Scientist: The target is a HAD family phosphatase from Apibacter, and the binder is a nanobody, with each chain numbered sequentially.

The target sequence is: MENIKAFLLDMDGVVTNTESQYEAFWDRLKDKYGLKMDDFKHRVKGKRLKDIVSEFFSFLPIEKQKNVANDIRTYELEEMVYTPINGVLEFVKSLKKSKYKTALVTGSLRIRAQKAMKDIGLTDYFDILITADDVTKGKPDPECFRMGAEKLGVLPSECIVFEDAFNGIESAKLAGVEKIVGIMTNYSKEELTKVATIAIPDFDGLTIEDVLLKIK

The starting nanobody is: QVQLQESGGGLVQAGGSLRLSCAASGTISSIIFMGWYRQAPGKERELVAGIFSSGNTYYADSVKGRFTISRDNAKNTVYLQMNSLKPEDTAVYYCAVYAEDSEEPFDFEAYWGQGTQVTVSS

The predicted pose of the binder on its target:
Amino acid sequence: MENIKAFLLDMDGVVTNTESQYEAFWDRLKDKYGLKMDDFKHRVKGKRLKDIVSEFFSFLPIEKQKNVANDIRTYELEEMVYTPINGVLEFVKSLKKSKYKTALVTGSLRIRAQKAMKDIGLTDYFDILITADDVTKGKPDPECFRMGAEKLGVLPSECIVFEDAFNGIESAKLAGVEKIVGIMTNYSKEELTKVATIAIPDFDGLTIEDVLLKIK
Amino acid sequence: QVQLQESGGGLVQAGGSLRLSCAASGTISSIIFMGWYRQAPGKERELVAGIFSSGNTYYADSVKGRFTISRDNAKNTVYLQMNSLKPEDTAVYYCAVYAEDSEEPFDFEAYWGQGTQVTVSS
């Protein structure tokens, strides 16, 4: 039986709850630039910045398209105030008191990850932070999860990964992680269980023992 | 290509001062953030100080009141004035710039300097 030694958590949609703030921002952004699309906030989900600009804002002059891109990145880095996913604070704090090693593994820059941890009261609770600043390739490339496992001194097969996105789940699988908990932030249980080991809605009332029993 | 040129590191006695500078050049079209990270042997890289395009600043708790970040917009240069230096400030300091390369529009990346050693002797 594989012995679990570490927990690797994604940030957005796993530790941090940013969806309602993004939706409000998308509404303001579309109005600021005159995009007439009431469901923009839903259509924009999961898209890269360049695809957002090209798909939705190509009707603008190039200078204004640059302003759109700047507004999005400025919002993410300076203005967003992070809140925790339900139950995650208690879960991460229980991990801190446990024998298990922990990493936060995010596609975000370190400055954003550190702000998010400070905002929700988890500064220094993770043993390691792996951020966009640390890797040469983003998810779904396995680099970030391999690096997390390596820096914790464990094998990917000894890790449990928590992820809410398909590209992050693929990244973890390619890294050699066998135990993946899907968080139902953006996708249904049915969708996530096609690719993750299990899917849960959030961390409400969740214990480490619960995870270990469910992931078997 | 975005290029960063760092200077100002060195050896200084405790209580002393150093001023780091970092000039960003090349095909830069938008800079959202410029800042300084540091990494001591065996430790993780940490954000020390930063300045956003808005003019807002960030300082790690360990350096507040001792370090001051500033930028020269005309030269795309960020400065870190480090006063009242302590042995604990000994590290390699890295300039970081989060910016769009005009040759890859709408694709923001973090760009890193080569690092400059700061050594504070007791």

Where is the site?

Colleague: It is a mostly helical surface, where target residues such as Leu49, Leu77 and Ile111 lie among the charged Lys50, Arg73 and Glu78. Every structure here, like every gain, loss or neutral effect, is a computational estimate rather than a measurement.

Scientist: In the first round, would p.Phe33Leu in the nanobody's CDR1 and p.Phe52Asn in CDR2 give me a better binder?

Colleague: No, a far worse one is predicted. Binder Phe33 rests on target Ile111, and Phe52 on target Leu77 and Glu78. The variant has no reliable pose, so neither change can be singled out.

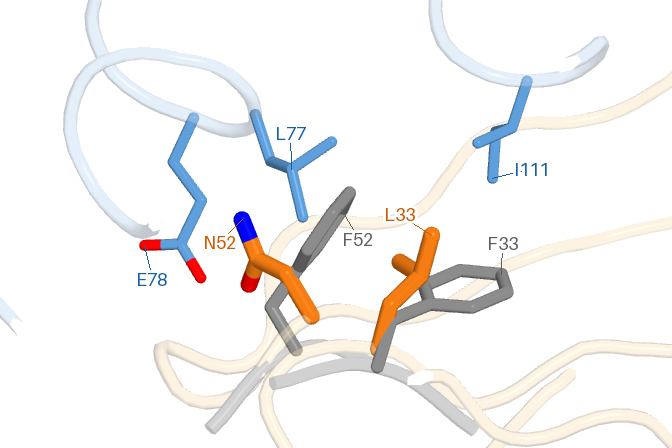
Binder p.Phe33Leu and p.Phe52Asn are shown with old side chains gray, new ones orange, and target Leu77, Glu78 and Ile111 blue. Dashes in these pictures mark polar contacts in a single prediction; only those that persist from model to model count as bonds in the text.

Scientist: Could p.Ser54Asp in CDR2 with p.Phe108Tyr in CDR3 boost predicted binding?

Colleague: No, the pair is predicted to reduce it sharply. Binder Ser54 hydrogen-bonds to target Glu78, while Phe108 lies against target Leu49, Ala69 and Arg73. Aspartate might repel the glutamate, or the tyrosine hydroxyl might fit badly, but the variant's placement is uncertain.

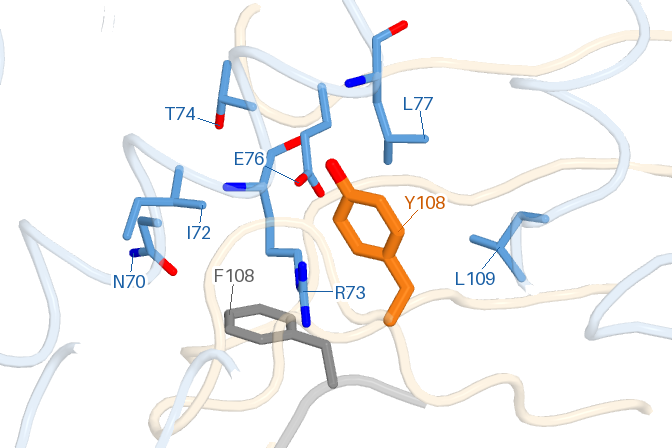
Binder p.Phe108Tyr is laid onto the earlier pose, near target Asn70, Arg73 and Leu77.

Scientist: How would p.Tyr98Ser and p.Phe106Val in CDR3 change engagement?

Colleague: They are predicted to weaken it greatly. Binder Tyr98 hydrogen-bonds to target Arg73 and meets target Leu77 and Leu109. Binder Phe106 nestles among target Lys50, Val53, Ile62, Gln65, Lys66 and Ala69. No dependable pose emerges, perhaps because smaller side chains cannot fill those spaces.

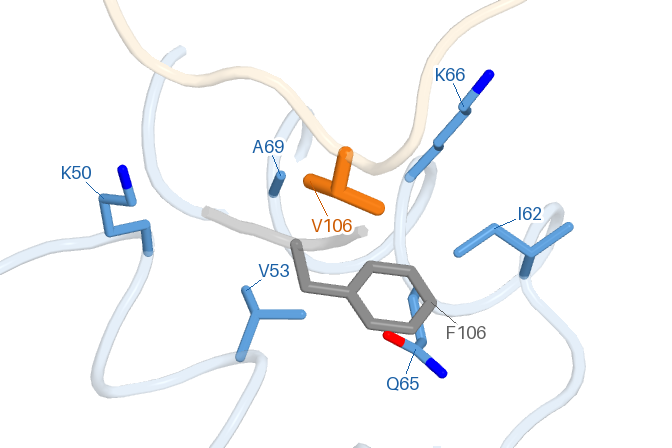
Binder p.Phe106Val appears among target Lys50, Val53, Ile62 and Lys66.

Scientist: Would p.Ser54Ala with p.Asp107Ser make a better binder?

Colleague: No, the prediction is much worse. Alanine lacks the hydroxyl that bonds to target Glu78, whereas binder Asp107 in CDR3 only grazes target Lys50. That makes the hydroxyl a suspect, though the changes come together and the new pose is unreliable.

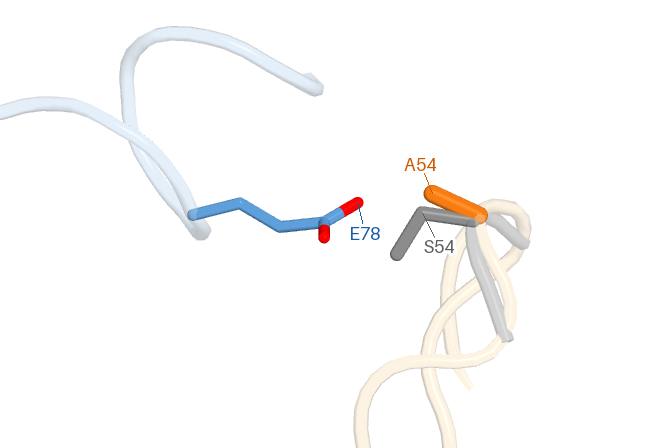
Binder p.Ser54Ala is laid onto the earlier pose beside target Glu78.

Scientist: Could p.Asn56Tyr in CDR2 raise the computed affinity?

Colleague: No, it is expected to lower it steeply. Binder Asn56 also hydrogen-bonds to target Glu78. The variant cannot be placed confidently, which suggests that a rigid ring suits this polar contact poorly.

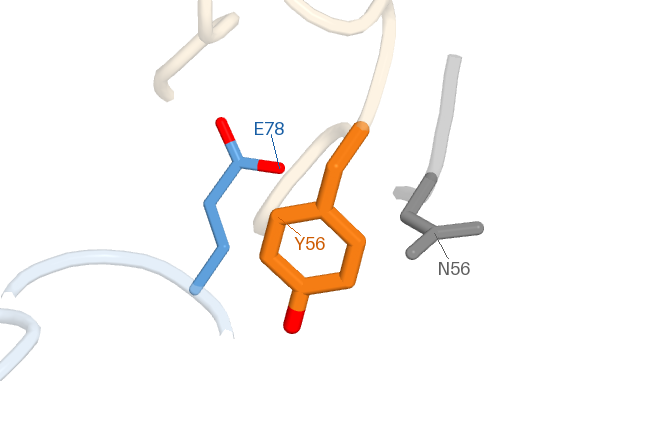
Binder p.Asn56Tyr is shown with target Glu78.

Scientist: How would p.Ser29Asp and p.Ser30Gly in CDR1 affect engagement?

Colleague: They weaken it severely in the prediction. Before and after, binder position 29 has no stable contact and position 30 just brushes target Asn70. However, binder Tyr98 loses its hydrogen bond to target Arg73 and its packing against target Arg73 and Leu77. A change in loop shape or flexibility may be spreading.

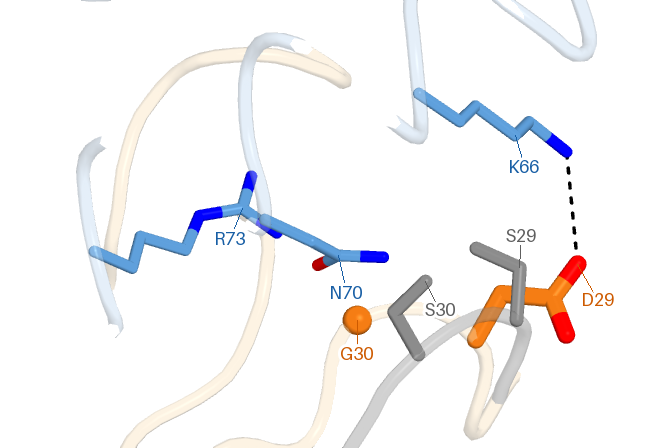
Binder p.Ser29Asp and p.Ser30Gly appear with target Lys66, Asn70 and Arg73.

Scientist: Would ordering p.Phe33Trp get me a better binder?

Colleague: No, an equivalent one is expected. The larger ring still meets target Ile111, while binder Ile32 loses contact with target Leu77. Extra bulk seems to buy nothing.

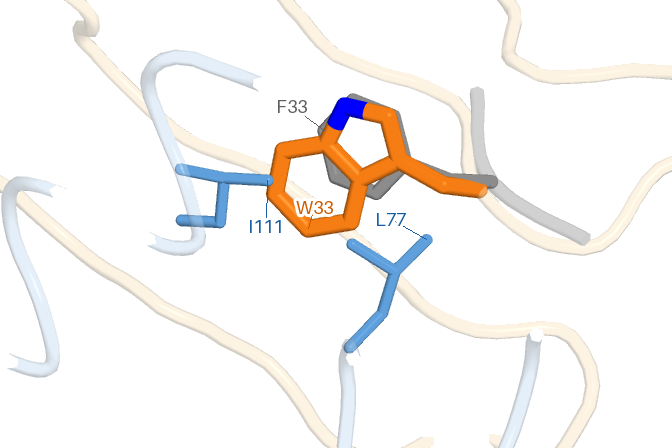
Binder p.Phe33Trp is shown near target Leu77 and Ile111.

Scientist: Could p.Phe33Asn, p.Pro105Asn and p.Phe106Leu together boost modelled binding?

Colleague: No, they are predicted to reduce it greatly. They remove the rings facing target Ile111 and the patch around target Val53, along with a CDR3 proline that skims target Lys50. Lost hydrophobic contact is a plausible cause, but there is no trustworthy pose to check.

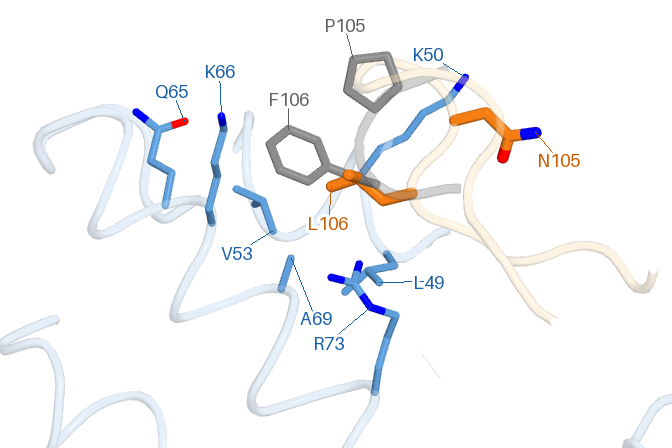
Binder p.Pro105Asn and p.Phe106Leu appear with target Lys50, Val53, Gln65 and Lys66.

Scientist: What would p.Tyr98Thr alone do to engagement?

Colleague: It is predicted to weaken it drastically, leaving no convincing pose. This round isolates binder Tyr98. Threonine keeps a hydroxyl but is probably too short to reach target Arg73 or cover target Leu77 and Leu109.

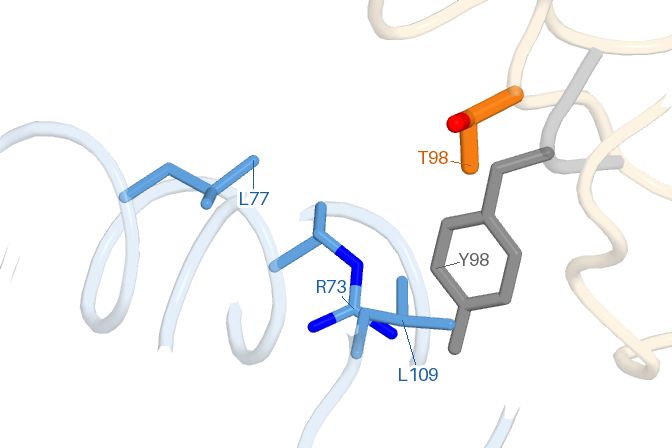
Binder p.Tyr98Thr is shown with target Arg73, Leu77 and Leu109.

Scientist: Would p.Asp107Phe give me a better binder?

Colleague: No, the predicted binding is about the same. The faint touch on target Lys50 goes, the ring finds no lasting partner, and binder Ile32 slips off target Leu77. The starting design remains the current lead.

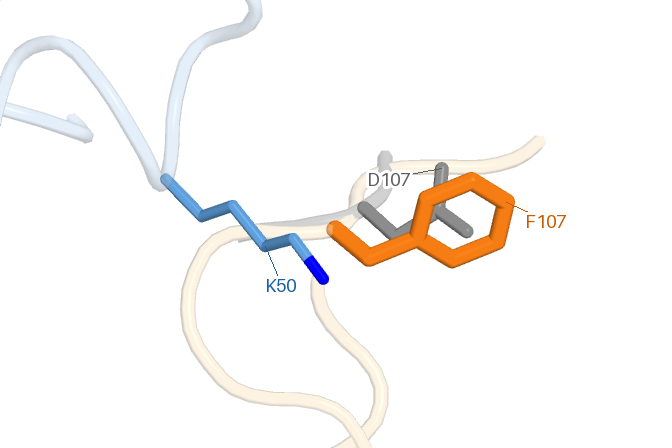
Binder p.Asp107Phe appears beside target Lys50.

Scientist: Could p.Ile32Leu with p.Asn56Arg boost predicted affinity?

Colleague: Yes, the computed affinity rises, and both enter the current lead. Binder Leu32 in CDR1 keeps isoleucine's contacts with target Asn70, Arg73 and Leu77. Where asparagine hydrogen-bonds to target Glu78, Arg56 forms a salt bridge and bonds to that residue's backbone. Charge pairing may explain the gain, though leucine could contribute.

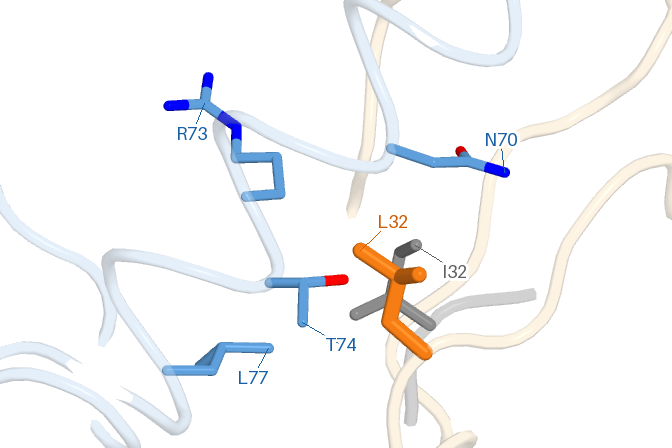
Binder p.Ile32Leu is shown with target Asn70, Arg73, Thr74 and Leu77.

Scientist: How would p.Phe33Leu change this lead's engagement?

Colleague: Predicted engagement is essentially unchanged, so it is not kept. Leucine takes over the contact with target Ile111. Binder Tyr37 gains a hydrogen bond to target Asp133 and binder Tyr58 reaches target Ile111, without evident benefit.

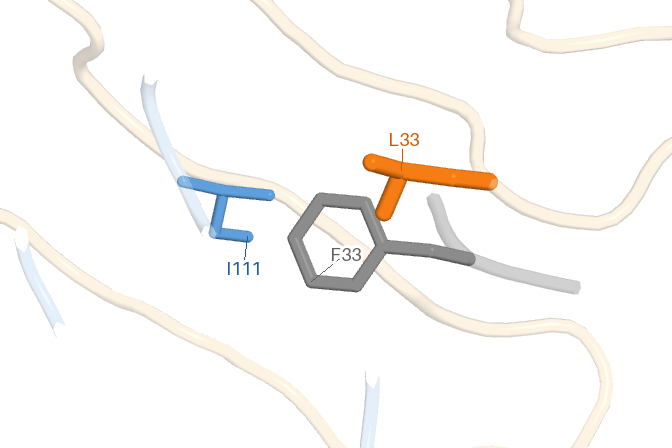
Binder p.Phe33Leu appears beside target Ile111.

Scientist: Would p.Tyr58Asp in CDR2, with p.Pro105Leu and p.Ala110Leu in CDR3, make a better binder?

Colleague: Yes, a better one is predicted, and all three carry forward. Binder position 58 trades packing against target Lys118 for a salt bridge with it. Position 105 shifts its light touch from target Lys50 to Ile62, and position 110 still only grazes target Asp133. Meanwhile binder Tyr37 leaves target Arg110, and binder Arg56 loses its salt bridge. No single substitution can take the credit.

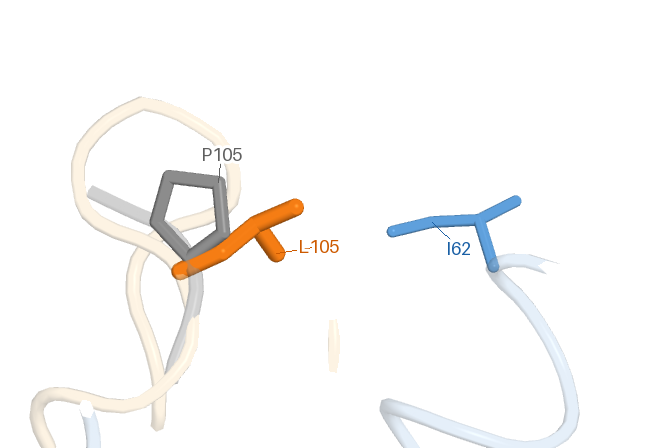
Binder p.Pro105Leu is shown near target Ile62.

Scientist: Could p.Phe52Asn alone boost modelled binding now?

Colleague: No, binding is expected to stay level, and the current lead keeps Phe52. Asparagine retains contact with target Glu78 but loses target Leu77, so the ring appears dispensable in this background.

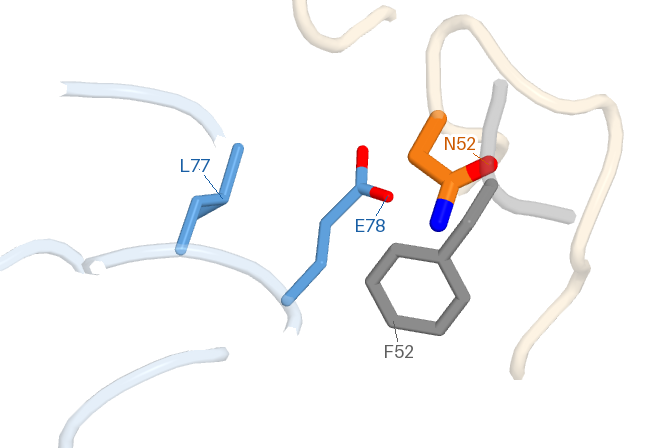
Binder p.Phe52Asn appears with target Leu77 and Glu78.

Scientist: How would p.Phe33Leu affect engagement in this background?

Colleague: It strengthens predicted engagement and joins the current lead. Leucine sits against target Ile111 just as phenylalanine does, so the contacts do not explain the gain. Given its earlier neutral result, its value apparently depends on the surrounding sequence.

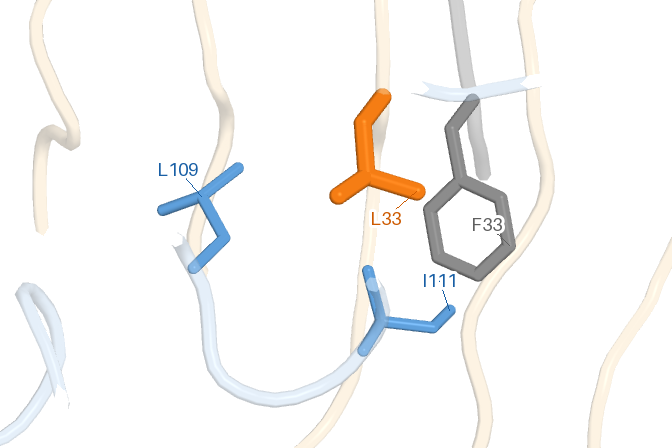
Binder p.Phe33Leu is shown with target Leu109 and Ile111.

Scientist: Would ordering p.Phe108Tyr with p.Leu110His improve the binder?

Colleague: No, it is expected to be far worse. Binder Tyr108 keeps target Leu49 and Arg73 but loses target Ala69 and Asn70. His110 meets target Leu109 and Asp133, as the lead's leucine now does. Binder Phe106 gains target Ile62, and binder Asp107 forms a salt bridge with target Lys50. Burying more polar groups may cost more than those gains repay.

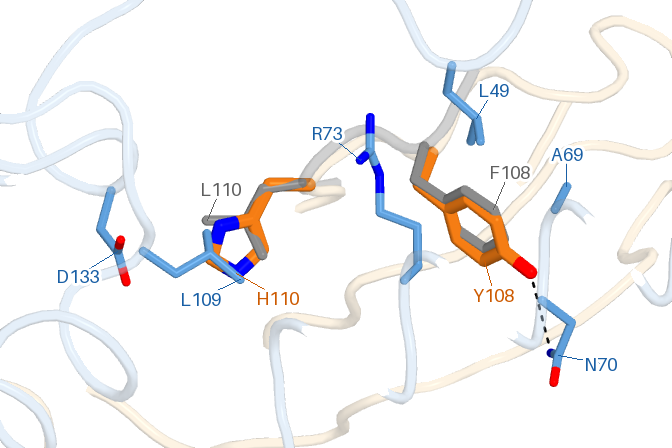
Binder p.Phe108Tyr and p.Leu110His appear with target Leu49, Ala69, Arg73, Leu109 and Asp133.

Scientist: Could p.Leu32Ala, p.Tyr98Arg and p.Leu110Gln raise the computed affinity?

Colleague: No, they are predicted to cut it sharply. The original side chains together cover target Arg73, Leu77, Leu109 and Asp133, and the variant has no settled pose. It offers less hydrophobic surface, and binder Arg98 might repel target Arg73.

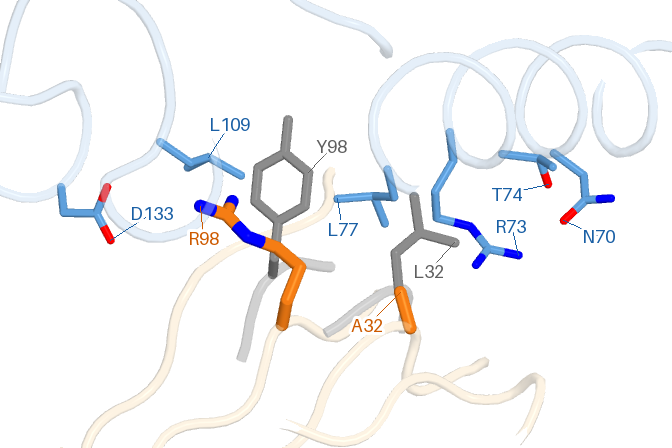
Binder p.Leu32Ala and p.Tyr98Arg are shown with target Arg73, Leu77 and Leu109.

Scientist: How would p.Phe106Met change engagement?

Colleague: It is predicted to weaken it. Methionine still lies against target Lys50, Val53, Gln65 and Lys66, but the lead's backbone-to-backbone hydrogen bond with target Lys50 is gone. The rigid ring may position the loop better.

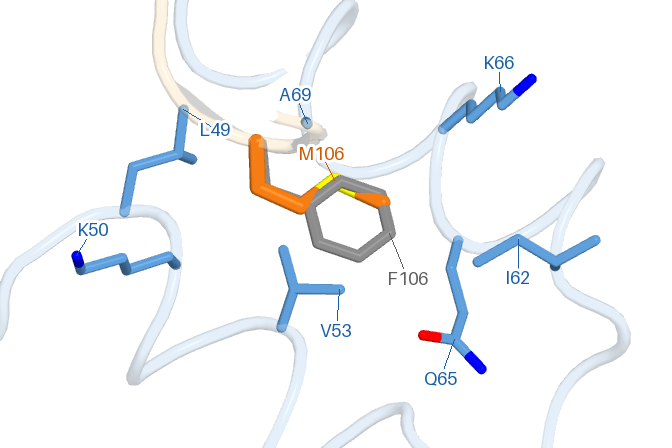
Binder p.Phe106Met appears among target Lys50, Val53, Gln65 and Lys66.

Scientist: Which design is best overall?

Colleague: The one carrying p.Ile32Leu, p.Phe33Leu, p.Asn56Arg, p.Tyr58Asp, p.Pro105Leu and p.Ala110Leu, which is predicted to bind far better than the start.

Its sequence is: QVQLQESGGGLVQAGGSLRLSCAASGTISSILLMGWYRQAPGKERELVAGIFSSGRTDYADSVKGRFTISRDNAKNTVYLQMNSLKPEDTAVYYCAVYAEDSEELFDFELYWGQGTQVTVSS

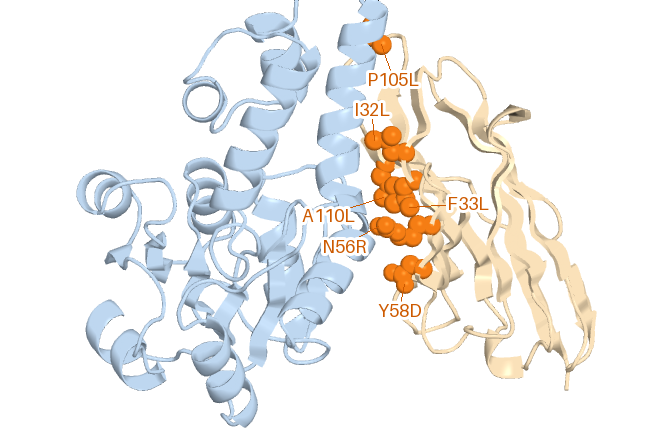
The final complex has the target in pale blue, the binder in pale orange, and side chains changed from the start as orange spheres.

Scientist: So what does this target want from a binder?

Colleague: The predictions favor aromatic anchors in CDR3: Tyr98 against target Arg73, Leu77 and Leu109, Phe106 beside target Lys50 and Val53, and Phe108 by target Leu49 and Ala69. Single substitutions support the first two, while Phe108 changes only in combinations.

Around them, they favor binder leucines: 32 on target Arg73 and Leu77, 33 on target Ile111, 105 on target Ile62 and Lys66, and 110 on target Leu109. In CDR2, they favor Ser54 bonding to target Glu78, plus Arg56 and Asp58, although these two arrive with other changes and neither salt bridge persists in the final model.

They argue against shrinking the anchors, making positions 108 and 110 more polar together, placing tyrosine at 56, or pairing Asp29 with Gly30. Replacing Ser54 also looks risky, though it is never changed alone.